Substitutions in a nanobody against a Gcp-like domain-containing protein

The target is a Gcp-like domain-containing protein from Alphaproteobacteria: MKFLALDVSLSHLIMIYGDLNNLYYKKSVPLNKDRAGLMFSNLEHMLSELQINLASLDILFSSVGPGNFNGIRISLSLIKGLAISNNTRLAGISSLELLSRSFINKNNKNICTFIKASPGFYYMEIYNNLYTSLSTPKLINLKQGIKFPFPDTEIVFVGNDVKKLSKCIKFKGQKINIVSPTPESLYYLVKDKIINNEFMDASPQYLREVNASKPSLWKRKPIVS

The starting nanobody, numbered sequentially rather than by an antibody scheme: QVKLEESGGGLVQAGRSLRLSCAASEHTLPILFTGWFRQAPGKERESVAVILHLDGIASYADSVKGRFTISRDNAKKTLYLQMNSLKPEDTAVYYCAALLISPELKMSWGQGTQVTVSS

A model of the two together, with the target as the first chain:
């Protein structure tokens, strides 16, 4: 089973191509002002170097957010286009789940993952030590406070803006600031989704922004094979 | 295979406009995207504007946003780049590119057209 996966939702373009046994191509580059050009340049390089046959791809993954809206839209349109001739399976990846897996959880703690939304607002989701979600993804207003279902000593805080967040909220547990996932974290997440037959829709998944009156919730559904 | 041929380049004064065209040969495969790329002397090739054919999403480099407009005419199999308010920094060879949806997923490039913007 061959797959391609993209993440452009945060600070880097992450691009991988592999199967359940091997990672044949990996790339991580900082996003610049030319997100589309960066995506297409790296796609061209991968296609040329590996001589990938489009018909050999079984699944195409893209992050669906939360995160950079324009990058996510372009990435999702790209994988939909790649699938058009072969009806290749498409799947989404949660940016919150990807970050939750982007560090070594040596103490097997529960994981509270944050992505900066707008000033004073963060996207948040809580996972157990096996990366199973214990909550729905939520848009959190710092003025309203944050409650956790576990003591601080049983949670690790992970996010792309945790240093700044931790100045606003007293937290005694471990804090890990991660501005970007890695190709390896994306690869292992995608493998787990394939092995467990857990596929998210390949559609932009935005929780409510600052101006929204009500946050939206993500739904996980199996892809019938 | 698609053969791409650019036209419309030339010497132009800063602040003026230029329109590039890219004619595509006959082809039977659908197109994933088309775009304009440029390479200035001593610099790497960079994307200027691209359009994804499935949903018509256009994306622009920040340096040209609001000044350049990409468009296509599917009946004529022609891609356009309208370049307004040109700056000396826009001086480059401009390339048309397309990716057809084929088993090998190979990019096709034009030979390029020179655009020179004088101050």
């Amino acid at each position: 089973m061959k797959f391609l996966a993209l993440d452009v939702s945060l600070s880097h373009l992450i691009m991988i191509y592999g199967d359940l046994n091997n990672l044949y191509y990996k790339k991580s580059v900082p996003l610049n002002k030319d997100r589309a050009g960066l995506m297409f340049s790296n796609l061209e390089h991968m296609l040329s170097e590996l001589q990938i046959n489009l018909a050999s791809l079984d699944i195409l993954f893209s992050s669906v957010g939360p995160g950079n809206f324009n990058g996510i839209r372009i990435s999702l349109s790209l994988i939909k286009g790649l699938a058009i001739s072969n009806n290749t399976r498409l799947a989404g990846i949660s940016s919150l789940e990807l970050l939750s897996r982007s560090f070594i959880n040596k103490n097997n703690k529960n994981i509270c993952t944050f992505i900066k939304a707008s000033p004073g607002f963060y996207y948040m989701e809580i996972y157990n030590n096996l990366y199973t979600s214990l909550s729905t993804p939520k848009l959190i207003n710092l003025k309203q406070g944050i409650k956790f279902p576990f003591p601080d000593t049983e949670i690790v805080f992970v996010g792309n803006d945790v240093k700044k967040l931790s100045k606003c909220i007293k937290f005694k547990g471990q804090k890990i600031n991660i501005v970007s996932p890695t190709p390896e974290s994306l690869y292992y997440l995608v493998k787990d989704k394939i092995i467990n037959n857990e596929f998210m829709d390949a559609s932009p998944q935005y929780l409510r922004e600052v101006n929204a009156s009500k946050p939206s919730l993500w739904k996980r559904k199996p892809i019938v094979s | 295979q698609v053969k791409l041929e650019e036209s419309g380049g030339g010497l132009v004064q800063a602040g003026r406009s230029l329109r590039l065209s890219c004619a595509a040969s006959e082809h039977t495969l659908p197109i994933l995207f088309t775009g304009w790329f440029r390479q200035a002397p001593g610099k790497e090739r960079e994307s200027v504007a691209v359009i994804l054919h499935l949903d018509g999403i256009a994306s622009y480099a920040d340096s040209v946003k609001g000044r350049f407009t990409i468009s296509r005419d599917n009946a004529k199999k022609t891609l356009y780049l309208q370049m307004n308010s040109l700056k000396p920094e826009d001086t480059a060879v401009y390339y048309c590119a397309a990716l057809l949806i084929s088993p090998e997923l190979k990019m096709s490039w034009g030979q390029g057209t020179q655009v020179t913007v004088s101050s």

All structures and outcomes here are computed, with each effect inferred by comparing predicted interfaces rather than measured.

1. The first round tries Val50Ile in CDR2, where the valine rests against target Phe40. Predicted binding is essentially unchanged. Isoleucine keeps that contact and reaches target Ala36, while binder Ile101 loses target Ile84. There seems to be room for an extra methyl group but no net benefit, and the starting design remains the running best.

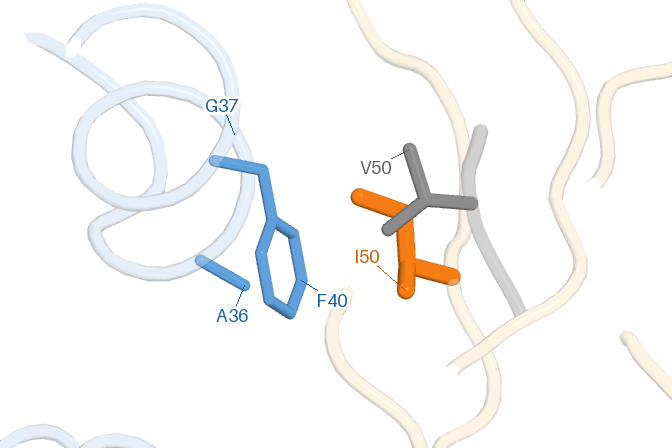
Val50Ile beside target Ala36, Gly37 and Phe40, with the old side chain gray, the new one orange and target residues blue. The close-ups each come from a single predicted structure, whose polar contacts are dashed; the description keeps to bonds found in a majority of the models.

2. Leu105Trp changes a CDR3 leucine that sits among target Leu47, Leu54 and Leu82. The substitution is predicted to weaken binding and is dropped. The variant cannot be placed reliably, so its contacts are unknown, but a rigid indole may be too bulky for this leucine cluster.

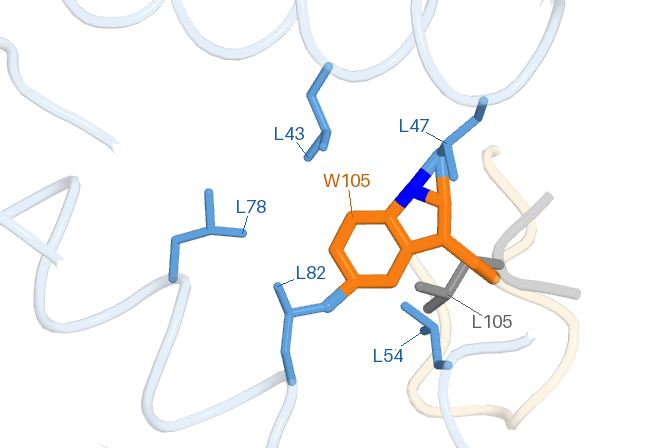
Leu105Trp with target Leu43, Leu47, Leu54, Leu78 and Leu82.

3. Asp55Arg replaces a CDR2 aspartate that hydrogen bonds to target Ser77. The modelled interaction gets much weaker, so Asp55 stays. Again there is no trustworthy pose to inspect. Swapping a short hydrogen-bond acceptor for a long, positively charged donor plausibly breaks the link to the serine.

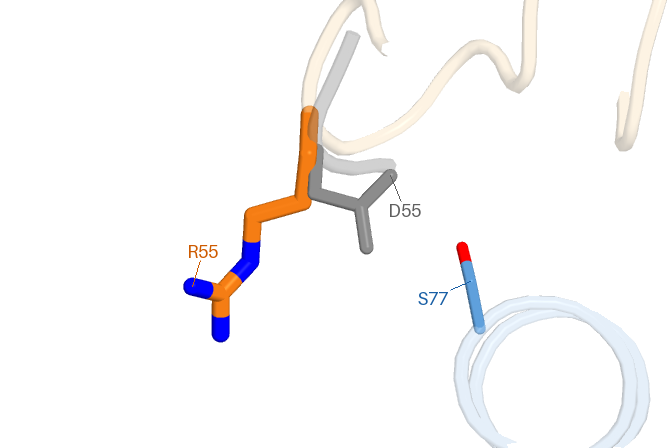
Asp55Arg near target Ser77, with the variant laid onto the earlier design's pose.

4. Next is Met107Ile in CDR3, where methionine lies against target Glu44. This is predicted to strengthen binding greatly, and the variant becomes the running best. Isoleucine touches target Phe40 and Leu47 as well as Glu44. In the binder's framework, Phe37 now meets Phe40 and Arg45 forms a salt bridge with Glu44, although a couple of contacts elsewhere go. The compact, branched side chain probably seats better on this target helix and lets its neighbours close in.

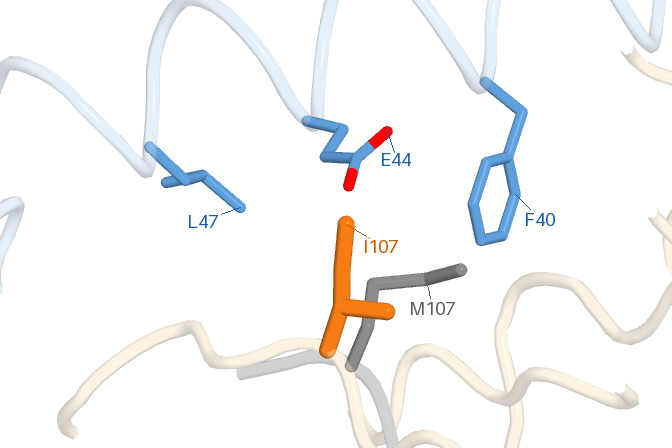
Met107Ile with target Phe40, Glu44 and Leu47.

5. Leu54Val shortens a CDR2 residue that leans on target Lys80. The change is expected to help and is carried forward. Valine sits against target Ser77, and binder Pro30 and Ile101 pick up target Ile84, while binder Ser47 and Trp109 each give up a contact. A smaller side chain may let the loop settle more comfortably on the helix bearing Ser77.

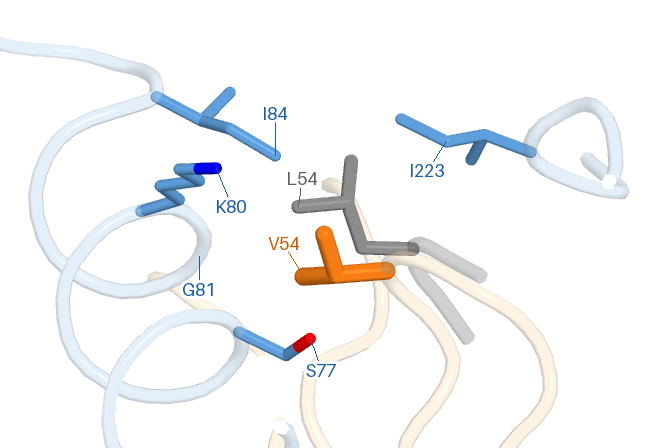
Leu54Val with target Ser77, Lys80, Gly81, Ile84 and Ile223.

6. Glu104Arg reverses the charge of a CDR3 residue that only grazes target Gln51 and Ile52. The prediction hardly moves, and Glu104 is retained. Arginine lies against Gln51 and binder Leu99 gains target Phe40 and Leu43, but the Ile84 contacts from the previous round disappear. With a neutral partner like glutamine, the sign of the charge probably matters little.

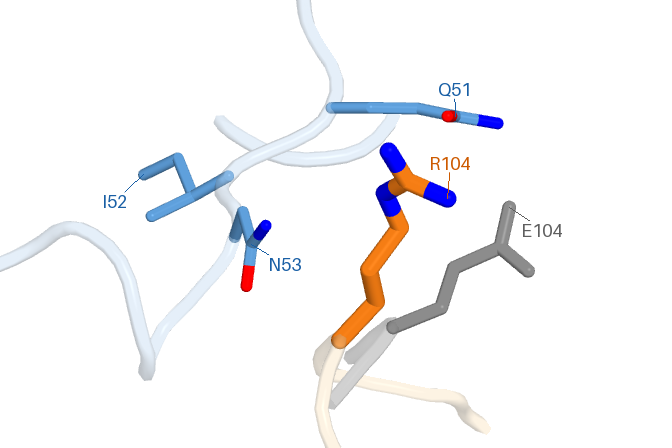
Glu104Arg beside the target loop residues Gln51, Ile52 and Asn53.

7. Leu105Val returns to the CDR3 leucine nestled among target Leu47, Leu54 and Leu82. It is predicted to impair binding severely, so the leucine stays. Valine still touches Leu47 and Leu54 but no longer reaches Leu82, and binder Pro30, Phe33 and Ser59 also lose contacts. Together with the tryptophan result, this suggests a site sized closely to leucine.

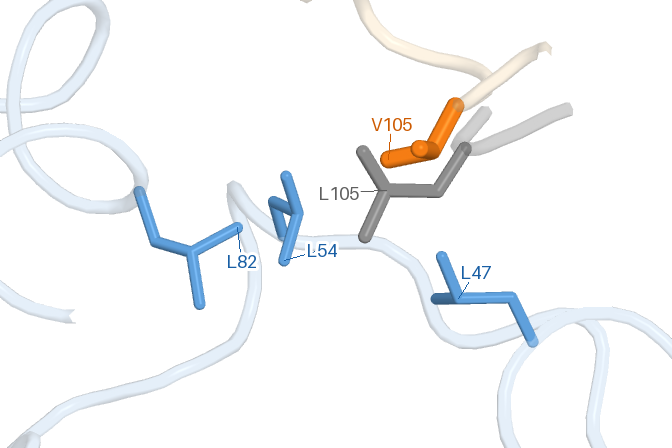
Leu105Val among target Leu47, Leu54 and Leu82.

8. In CDR1, Leu32Val trims a side chain that covers target Leu78, Gly81 and Leu82. Modelled binding stays about level, and the running best stands. Valine gives up Leu78, while binder Ile101 gains target Leu54 and Leu82, among other shifts. Neighbouring residues may make up for the shorter side chain.

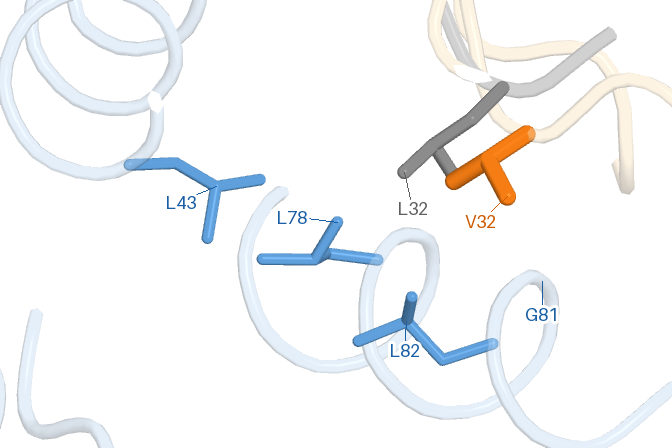
Leu32Val with target Leu43, Leu78, Gly81 and Leu82.

9. Phe33Met, also in CDR1, replaces a ring that contacts target Met39, Phe40, Leu43 and Leu78. The modelled interaction gets stronger, making this the running best. Methionine itself keeps only Phe40, but binder Val50 gains Phe40 and binder Leu99 gains both Phe40 and Leu43. Contacts with target Gly81 and Ile84 are lost. One reading is that a slimmer, flexible side chain lets other residues gather around Phe40.

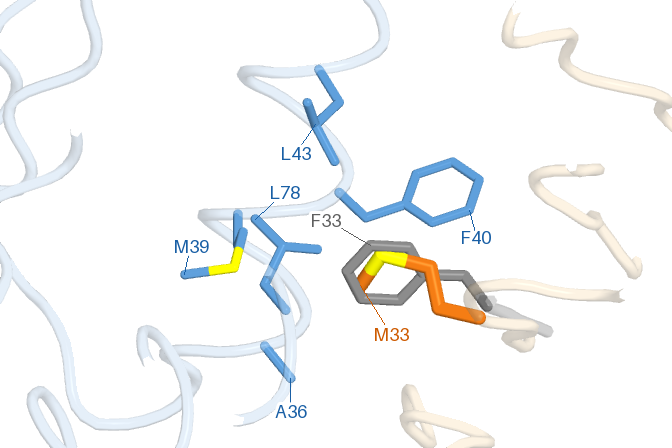
Phe33Met with target Ala36, Met39, Phe40, Leu43 and Leu78.

10. Ile101Ala strips back a CDR3 side chain that now rests on target Leu54. No clear change in binding is predicted, and isoleucine is kept. Alanine only brushes target Leu54 and Ser85, and a few contacts come and go elsewhere. The isoleucine's bulk apparently contributes little.

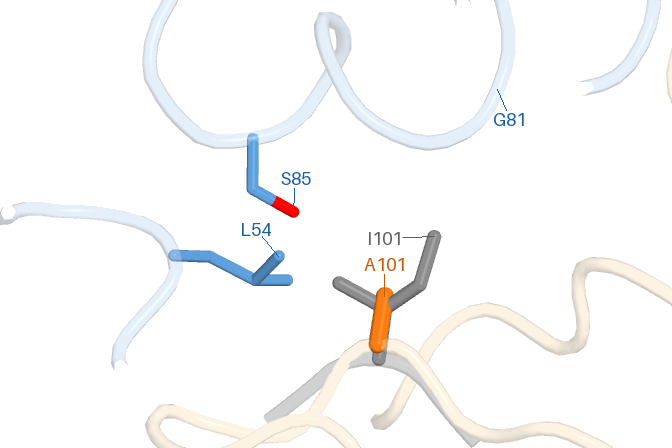
Ile101Ala near target Leu54, Gly81 and Ser85.

11. Leu32Val is tried again, now alongside Met33, with the leucine still touching target Leu78, Gly81 and Leu82. It is expected neither to help nor to hurt, and is not adopted. Valine again loses Leu78. Binder Val50 and Leu99 come away from target Phe40, while framework Trp109 gains a hydrogen bond to target Glu44. Reaching Leu78 from this position appears optional in both backgrounds.

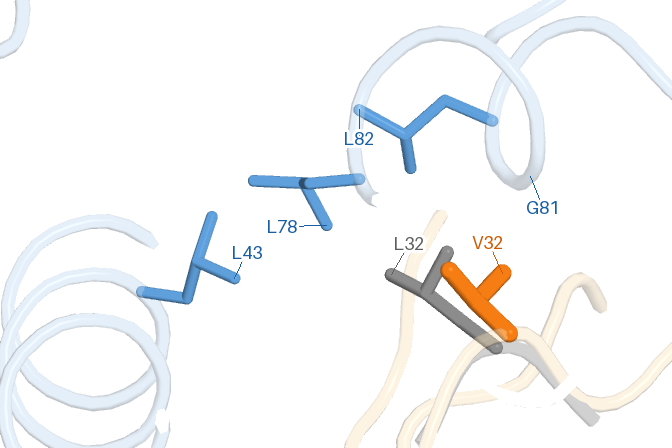
Leu32Val in the Met33 background, with target Leu43, Leu78, Gly81 and Leu82.

12. Ser59Trp alters a CDR2 serine that sits against target Asp34 and hydrogen bonds both to it and to the backbone of target Ala36. This is expected to hurt badly, so Ser59 stays. Tryptophan lies on target Ala36 and Ile74 but makes neither hydrogen bond. Binder Val50 loses target Gly37 and Phe40, and binder Leu52 loses Ile74. The large ring likely disrupts a snug polar site and displaces its neighbours, which the new contacts cannot offset.

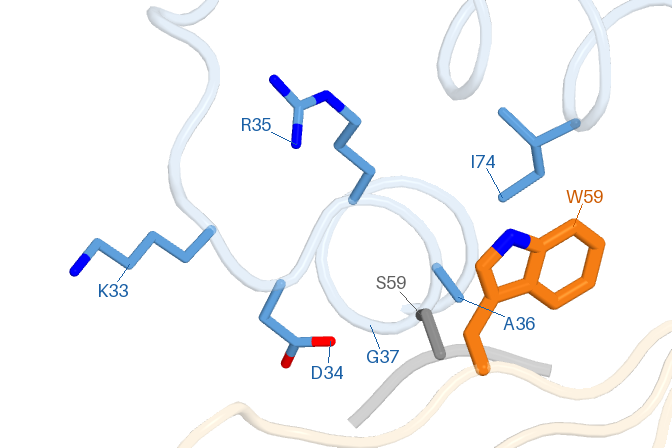
Ser59Trp with target Lys33, Asp34, Arg35, Ala36, Gly37 and Ile74.

13. Glu104Arg comes up again, with the CDR3 glutamate now lying against target Gln51 and Ile52. Predicted binding is much as before, and the running best is unchanged. Arginine keeps both contacts and adds a hydrogen bond to Gln51. Such a bond may be worth little if water can satisfy the same groups.

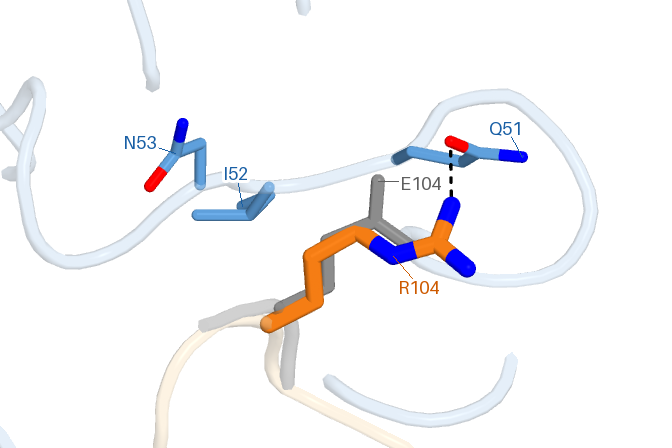
Glu104Arg in the Met33 background, with target Gln51, Ile52 and Asn53.

14. Leu99Val shortens a CDR3 residue in contact with target Phe40 and Leu43. The modelled interaction holds roughly steady, and Leu99 remains. Valine keeps Phe40 but not Leu43, while binder Met33 picks up target Met39 and binder Val50 and Leu52 each lose a contact. Either aliphatic side chain seems adequate here.

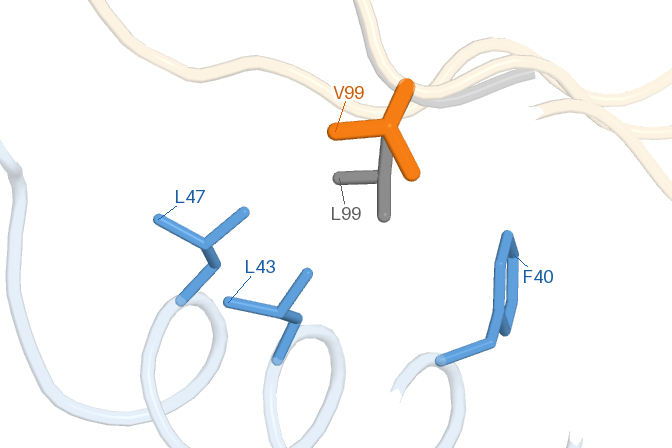
Leu99Val with target Phe40, Leu43 and Leu47.

15. Ile101Lys puts a charge in place of the CDR3 isoleucine that touches target Leu54. Binding is predicted to stay about the same, so the substitution is left out. Lysine lies along target Leu54 and Leu82 and hydrogen bonds to the backbone of target Gly81 and Ile84, while binder Leu32 and Leu99 lose contacts. Carbonyls at a helix end suit an amine, but gains and losses may cancel. As with alanine, the position looks tolerant.

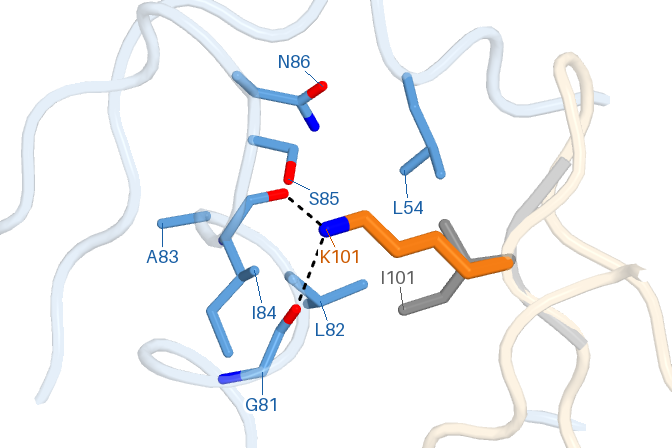
Ile101Lys with target Leu54 and the stretch from Gly81 to Asn86.

The best design overall carries Phe33Met + Leu54Val + Met107Ile. It has a confidently modelled interface and is predicted to bind far more strongly than the start: QVKLEESGGGLVQAGRSLRLSCAASEHTLPILMTGWFRQAPGKERESVAVILHVDGIASYADSVKGRFTISRDNAKKTLYLQMNSLKPEDTAVYYCAALLISPELKISWGQGTQVTVSS

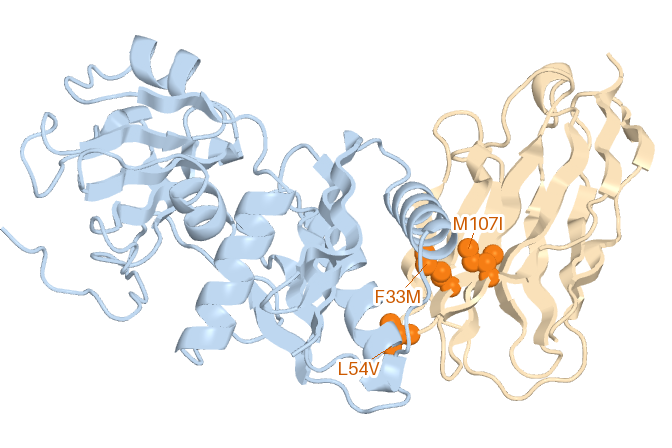
The final complex, with the target pale blue, the binder pale orange and the side chains that differ from the start as orange spheres.

For this target, the predictions favor medium-sized hydrophobic side chains fitted to its helices. Target Phe40 is the hub, surrounded by binder Met33, Phe37, Val50, Ala97, Leu99, Ile107 and Trp109. On the binder, they favor branched isoleucine at 107, methionine over phenylalanine at 33, and valine over leucine at 54. Position 105 is best left as leucine, which reaches target Leu47 and Leu82.

The predictions also favor keeping the short polar anchors, binder Asp55 on target Ser77 and binder Ser59 on target Asp34 and Ala36. The salt bridge from binder Arg45 to target Glu44 accompanies the largest predicted gain, though it is never tested alone. Binder positions 32, 50, 99, 101 and 104 tolerate the substitutions tried, without benefit. Avoid tryptophan at 59 or 105, valine at 105 and arginine at 55, and do not assume that an added contact or hydrogen bond will improve predicted binding.